Scientist: The target is a carrier domain-containing protein from Actinomycetes.

Target sequence: MNGIEYEDFMAFMQRSLAADRPELADMPVGEFARCSLQDAGVDSLALTELVIRVNTRWGHEFSDRFLASPEIDVPARWWDQVAGSTHDFEKGDQ

Starting binder: PNITYEELRELLDAVFRALFPDADLEDEEERRFYWNADFRIALSLVRVYGAEALERGREARAAQ

Structure prediction before any mutation:
């Protein structure tokens, strides 16, 4: 584990989207993690902002392969990318 | 460059139309099919112009 927690990761994504989609903030984490971001109404610019916010918060640069894949639609798949990475974070001692 | 959120949206639409002139985004299935490609264009544009336009646009929408 590279110092990031699943629930903190998902909560961050939910909070980031809640400015435009308040109903996502109330969604249980498991339901959010499995949901389709496209079906939830996340458009291309909102998705782009989310990628940038995750990169800024956690220091994770998603591969072009992932960014081009349908897996970007599902938050659990974002977690699979981040959790499968050995990137060090600024606070990476936890 | 100081691009507004609306200008960024318009540029995204213009680039998308240039790349996919036959796409009909009024059709839900085509909108779903092209969603990732539209995102890839958006990401490329934001990498050029910076994320400031997105942040300002979110703040403006929240304030109505």
């Amino acid at each position: 584990m590279n110092g990031i927690e699943y629930e903190d990761f998902m909560a961050f994504m939910q909070r980031s989207l809640a400015a435009d989609r308040p109903e996502l903030a109330d969604m249980p984490v498991g339901e959010f993690a499995r949901c389709s971001l496209q079906d939830a109404g996340v458009d291309s610019l909102a998705l782009t902002e989310l990628v940038i916010r995750v990169n800024t918060r956690w220091g994770h640069e998603f591969s072009d392969r992932f960014l081009a894949s349908p897996e970007i639609d599902v938050p659990a798949r974002w977690w699979d990318q981040v959790a499968g990475s050995t990137h060090d974070f600024e606070k990476g001692d936890q | 460059p100081n691009i507004t959120y609306e200008e960024l949206r318009e540029l995204l639409d213009a680039v998308f139309r240039a790349l996919f002139p036959d796409a009909d985004l009024e059709d839900e299935e085509e909108r779903r099919f092209y969603w990732n490609a539209d995102f890839r264009i958006a990401l490329s544009l934001v990498r050029v112009y910076g994320a400031e336009a997105l942040e300002r646009g979110r703040e403006a929408r929240a304030a109505q």

All structures and outcomes here are model predictions, and none has been checked by experiment.

With the starting binder as the template, what does L43K/L54Y do?

Colleague: It is predicted to diminish binding sharply. In the template, binder L43 on helix 2 rests against target T48 and L67, and binder L54 on helix 3 against target L45 and E49. The mutant cannot be placed reliably, so either the new charge or the bulky ring could be responsible.

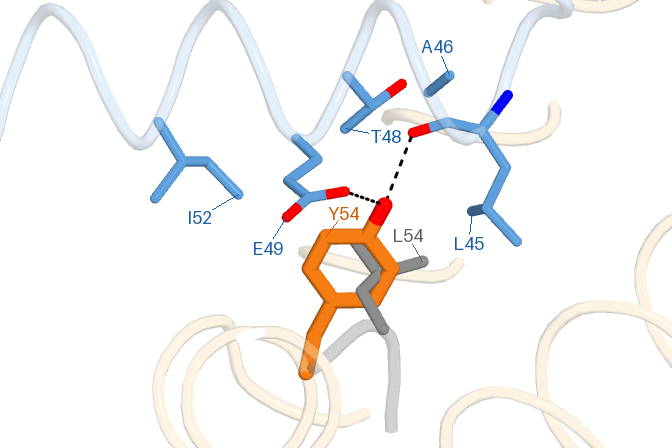
L54Y near target L45, T48, E49 and I52, with the old side chain gray, the new one orange and target residues blue. Dashes in these pictures mark polar contacts in a single prediction; only those that persist from model to model count as bonds in the text.

Scientist: What about A42L/E55R, on helices 2 and 3?

Colleague: That is computed to be strongly unfavorable. Binder A42 sits against target S44, whereas leucine reaches L45 and T48. Binder L8, R9 and L12 all lose their packing on target L45, suggesting that leucine crowds out helix 1. E55R also gives up a faint contact with target E49.

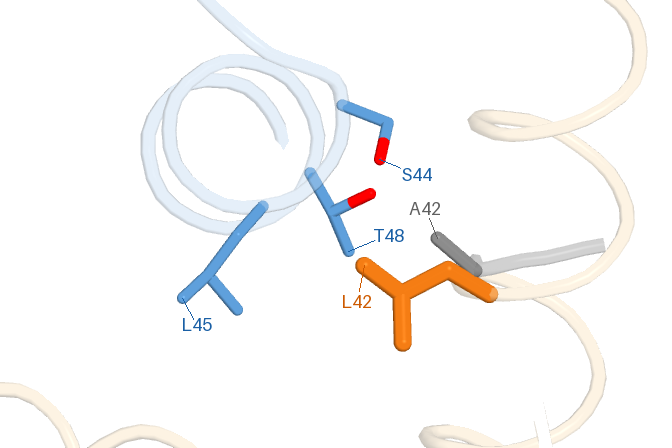
A42L with target S44, L45 and T48.

Scientist: And Y5L/L54K, on helices 1 and 3?

Colleague: This mutant is less likely to bind, by the model. Binder position 5 shifts from target L45 to E49, and K54 finds no lasting partner, so both leave the hydrophobic L45. Binder R58 also loses its salt bridge to target E49, and W35 its contact with target L37.

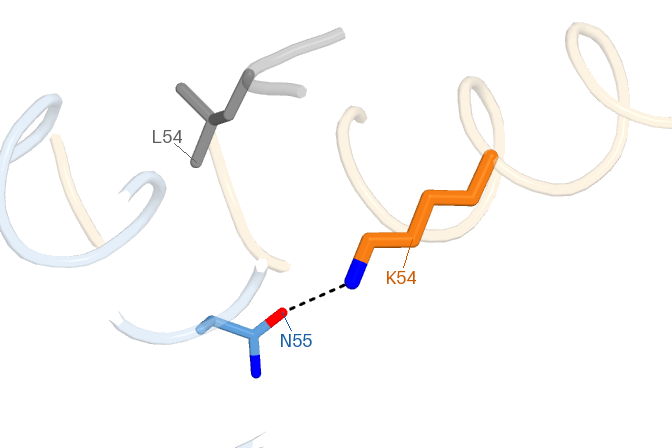
L54K with target N55, the old binder superimposed on the new pose.

Scientist: How does A42L/R61Y fare?

Colleague: It is predicted to diminish binding greatly. Leucine again moves onto target L45 and T48 while binder L8 and L12 lose L45, which supports the crowding explanation. However, neutral tyrosine also removes the salt bridge from binder R61, on helix 3, to target D20.

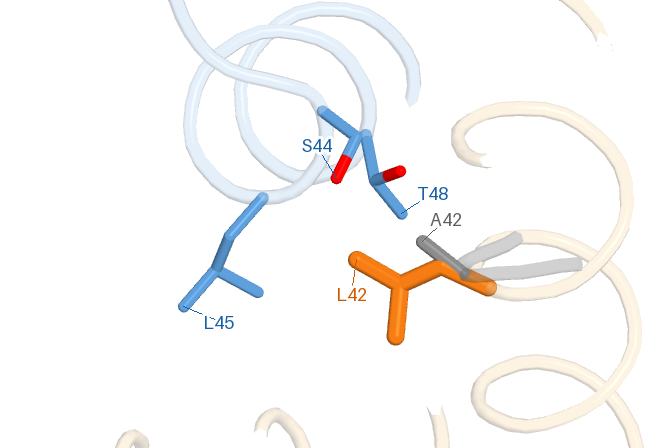
A42L beside target S44, L45 and T48.

Scientist: What happens with N36H/L43R, both on helix 2?

Colleague: The pair is predicted to boost binding and becomes the template. Binder N36 trades a hydrogen bond to the target S69 backbone for histidine's glancing contacts with S69, P70 and I72. R43 keeps target L67, plausibly through its long aliphatic stem, but leaves T48. Binder W35, F39 and R40 lose target L37, V51 and A68, respectively. These contacts don't explain the gain, and neither mutation can be credited alone.

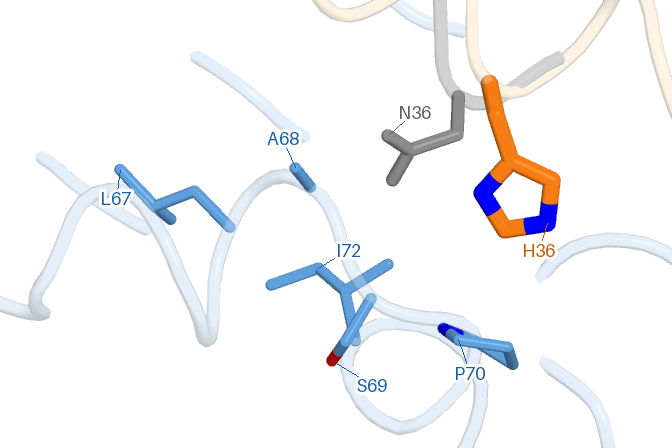
N36H with target L67, A68, S69, P70 and I72.

Scientist: On that template, what does V46L/R61K do?

Colleague: It is computed to be highly unfavorable. Leucine at 46, on helix 2, packs against target T48 just as valine does, and binder A51 picks up target I52. The shorter lysine at 61 loses hold of target D20, which may be the cost.

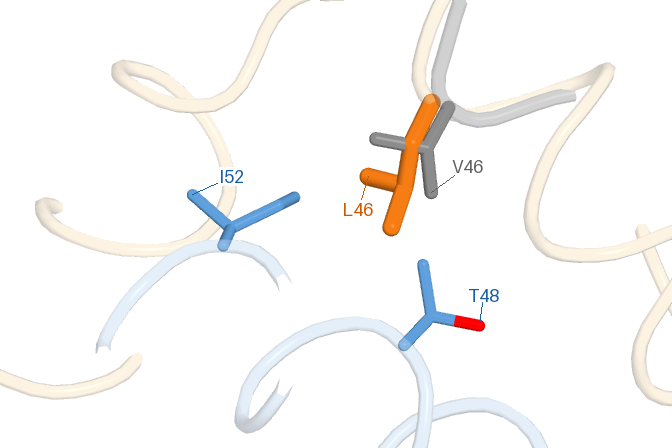
V46L with target T48 and I52.

Scientist: And R9K/L54Q?

Colleague: Binding becomes less likely, by the model. Lysine at 9, on helix 1, stays against target L45 but lacks arginine's salt bridge to D43. Q54 keeps target E49 and exchanges packing on L45 for a hydrogen bond to its backbone, while binder A42 gains L45. The new contacts apparently don't repay the lost charge pairing and hydrophobic cover.

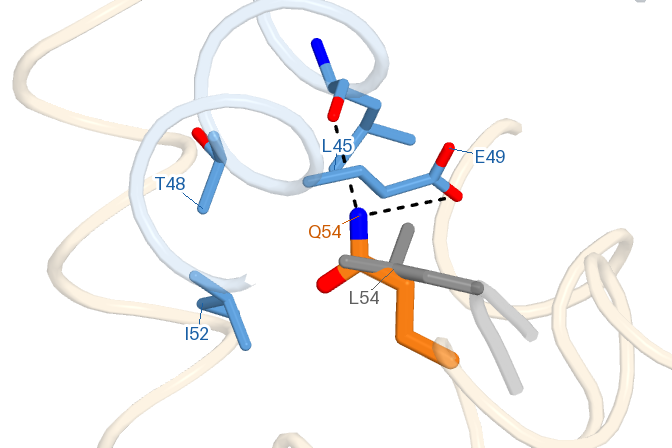
L54Q with target L45, T48, E49 and I52.

Scientist: What about R32N/D38L, on helix 2?

Colleague: That is computed to be favorable, so it is the new template. Binder R32 packs against target Q38 and pairs with D39, whereas asparagine hydrogen-bonds to Q38. Binder D38 hydrogen-bonds to target S44, which leucine only grazes. Binder W35 regains target L37, and A51 contacts target I52. Removing a negative charge near an acidic surface may help, but the two effects aren't separated.

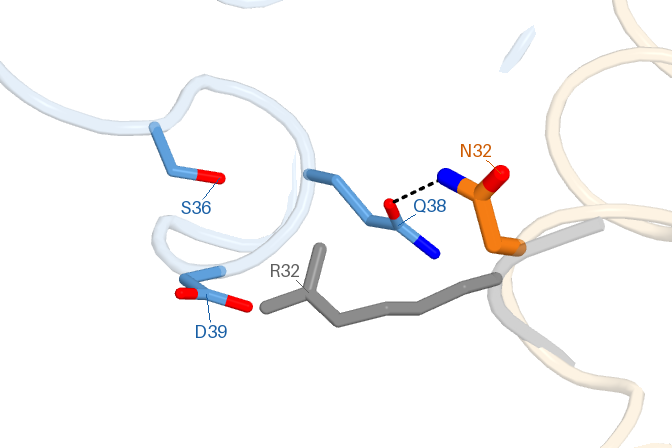
R32N with target S36, Q38 and D39.

Scientist: How does N32R/R61K compare?

Colleague: It is much less likely to bind, by the model. Binder R32 recovers its contacts with target Q38 and D39, and K61 still forms a salt bridge to target D20. The contacts offer little explanation, and show that an added salt bridge need not improve a design.

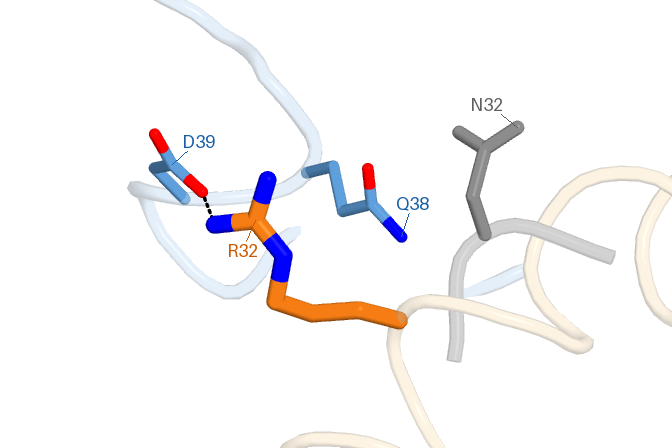
N32R with target Q38 and D39.

Scientist: What does R43T/A62L do?

Colleague: It is predicted to diminish binding. Threonine at 43 loses arginine's packing on target L67 and only brushes T48, probably because it is too short. On helix 3, leucine at 62 firms up alanine's light contact with target A19, without rescuing the pair.

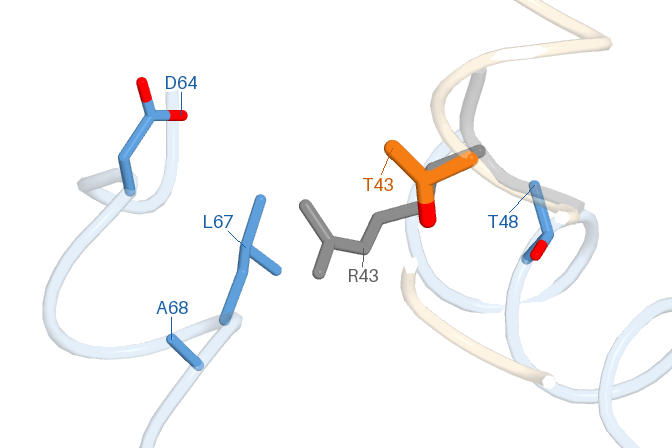
R43T with target T48, D64, L67 and A68.

Scientist: And R47F/R61K?

Colleague: That is computed to be very unfavorable. Binder R47, on helix 2, forms a salt bridge with target D64, while phenylalanine finds no stable contact. K61 hardly reaches target D20, though binder A42 gains target L45. Every mutant carrying R61K fares much worse, which suggests arginine suits the position, although the swap never appears alone.

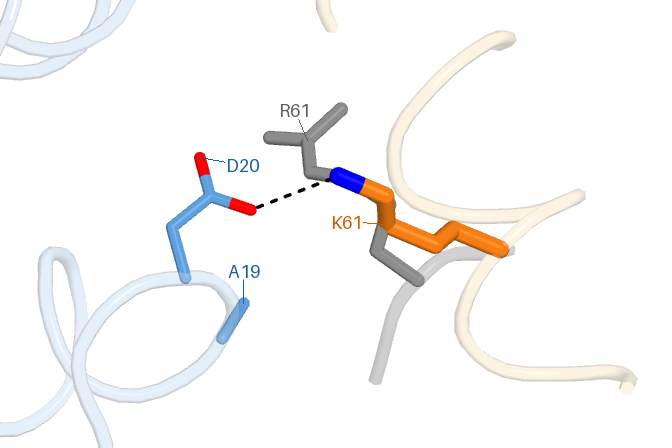
R61K with target A19 and D20.

Scientist: How about L8V/R47Y?

Colleague: It is predicted to diminish binding severely. In the template, binder L8 on helix 1 helps cover target L45, and R47 pairs with target D64. The mutant's placement is too uncertain to read contacts from, but valine has less reach and tyrosine has no positive charge.

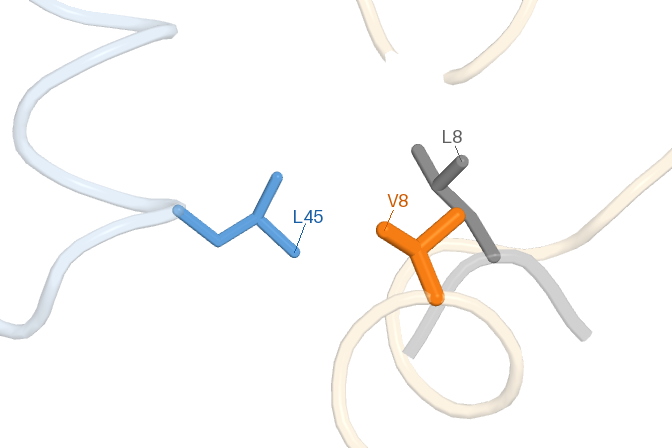
L8V with target L45.

Scientist: What comes of R9W/L38I?

Colleague: By the model, binding is far less likely. Binder R9 supplies both a charge for target D43 and a stem against L45, and tryptophan cannot replace the charge. Binder L38 only skims target S44, but β-branched isoleucine may suit its helix less well. No dependable binding geometry emerges to distinguish these ideas.

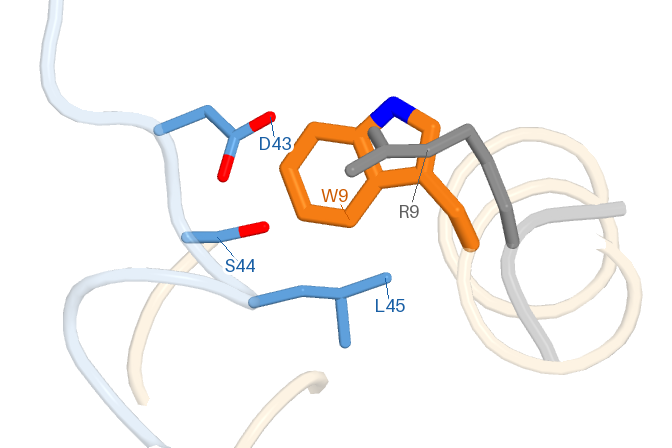
R9W with target D43, S44 and L45, the mutant overlaid on the template's pose.

Scientist: And Y5M/F39K?

Colleague: The pair is computed to be strongly unfavorable. Binder Y5 lies against target L45, and F39, on helix 2, fills a largely hydrophobic patch of target L47, T48, L67 and I72. Burying lysine there would probably be costly, though the model cannot settle on a complex and methionine may contribute.

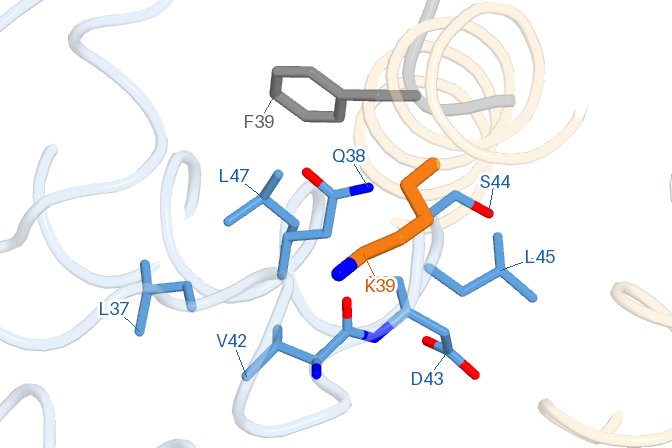
F39K with target L37, Q38, V42, D43, S44, L45 and L47, the mutant overlaid on the template's pose.

Scientist: What about E55Q/R58L, both on helix 3?

Colleague: A large drop in binding is predicted. Binder E55 has only a marginal contact with target E49. R58 lies along target A19, E49 and R53, forming a salt bridge with E49 despite the nearby positive R53. Losing that bridge is a plausible cause, but the mutant's own contacts are unresolved.

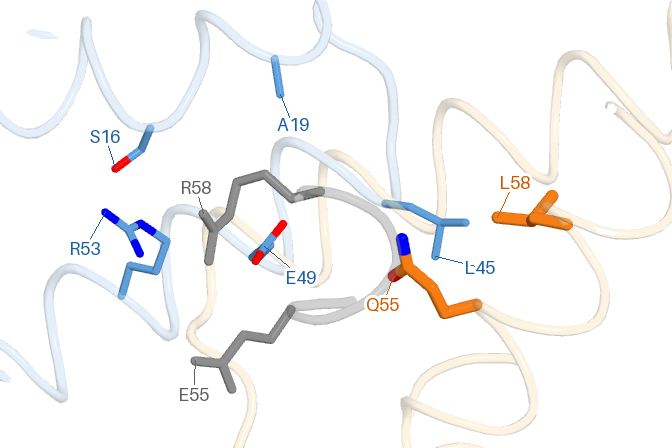
R58L and E55Q with target S16, A19, L45, E49 and R53, the mutant overlaid on the template's pose.

Scientist: How does L8F/W35V do?

Colleague: It is much less likely to bind, by the model. Binder W35, on helix 2, spans target L37, Q38, L47, I72 and D73 and hydrogen-bonds to the V42 backbone. Valine has neither that breadth nor a side-chain donor. Phenylalanine at 8 might also crowd target L45, but there is no trustworthy arrangement to inspect.

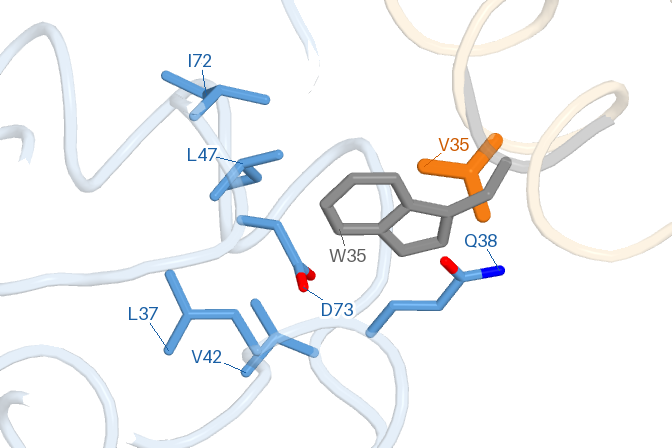
W35V with target L37, Q38, V42, L47, I72 and D73, the mutant overlaid on the template's pose.

Scientist: And N32L/A42T?

Colleague: That is computed to be highly unfavorable. Leucine's side chain cannot reproduce the hydrogen bond from binder N32 to target Q38, and threonine adds bulk where A42 meets target S44. The binder's position is uncertain, but the result fits the earlier hint that position 42 has little room.

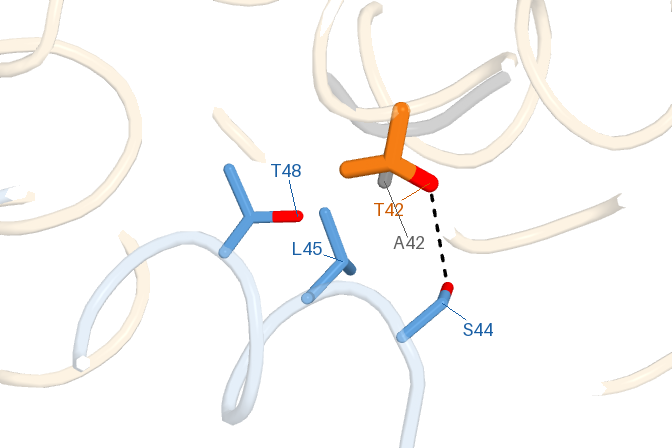
A42T with target S44, L45 and T48.

Scientist: What does R9Y/V46P do?

Colleague: It is predicted to diminish binding greatly, with no reliable complex. Tyrosine lacks the charge that binder R9 offers target D43. Proline replaces the valine resting on target T48 and, having no backbone NH, may distort helix 2.

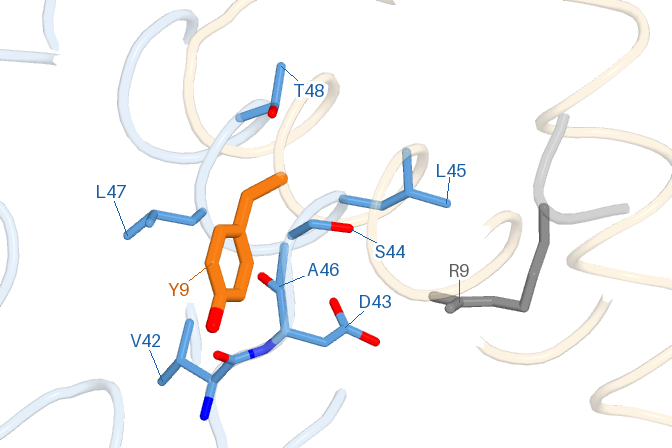
R9Y with target V42 through T48, the mutant overlaid on the template's pose.

Scientist: And W35V/R58V?

Colleague: Binding is far less likely, by the model, and the docking is unresolved. The mutant removes both the broad ring that binder W35 sets among target L37, L47 and I72 and the charge that R58 offers target E49. Either loss could account for it.

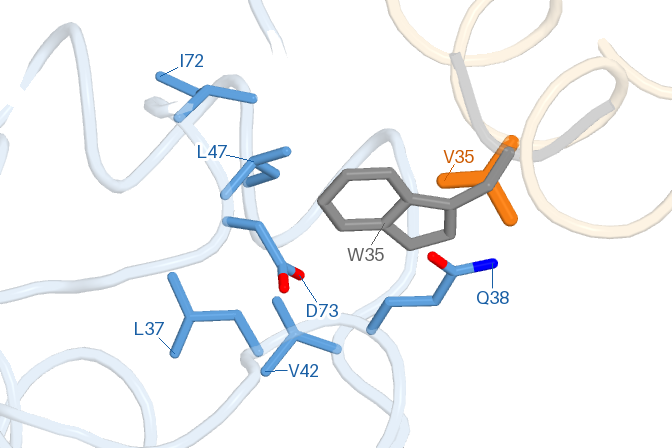
W35V near target L37, Q38, V42, L47, I72 and D73, the mutant overlaid on the template's pose.

Scientist: Which design is best overall?

Colleague: The one carrying R32N/N36H/D38L/L43R. It is predicted to boost binding greatly over the start, and its interface is modelled with confidence.

Final binder: PNITYEELRELLDAVFRALFPDADLEDEEERNFYWHALFRIARSLVRVYGAEALERGREARAAQ

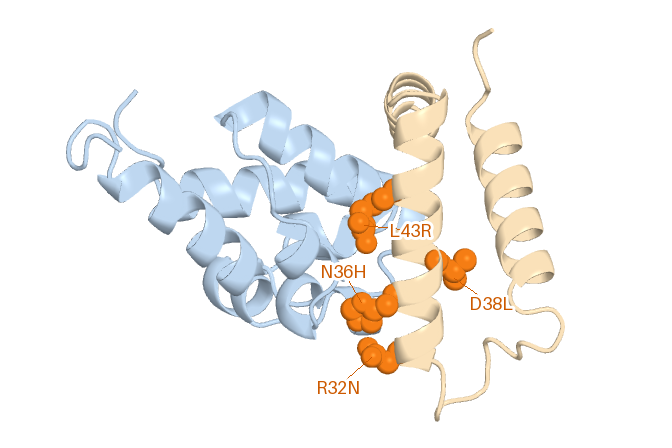
The whole final complex, with the target pale blue, the binder pale orange and side chains that differ from the start as orange spheres.

Scientist: So what does this target want from a binder?

Colleague: The predictions favor a hydrophobic center with polar contacts around it, though paired mutations make each position's role an inference. On the binder, large aromatics at W35 and F39 cover the target surface around L37, L47, L67 and I72. Binder Y5, L8, L12 and L54 surround target L45, while V46 and A51 meet target T48 and I52, and a small A42 appears to leave them room.

Binder arginines at 9, 47, 58 and 61 pair with target D43, D64, E49 and D20, respectively, and another at 31 pairs with target D39. The favored pairs put a long arginine at 43, against target L67, with histidine at 36, and asparagine at 32, bonded to target Q38, with leucine at 38.

The predictions argue against enlarging A42, shrinking W35, charging F39, putting polar groups at 54 or proline in helix 2, and replacing the arginines at 9, 47, 58 or 61, even with lysine at 9 or 61.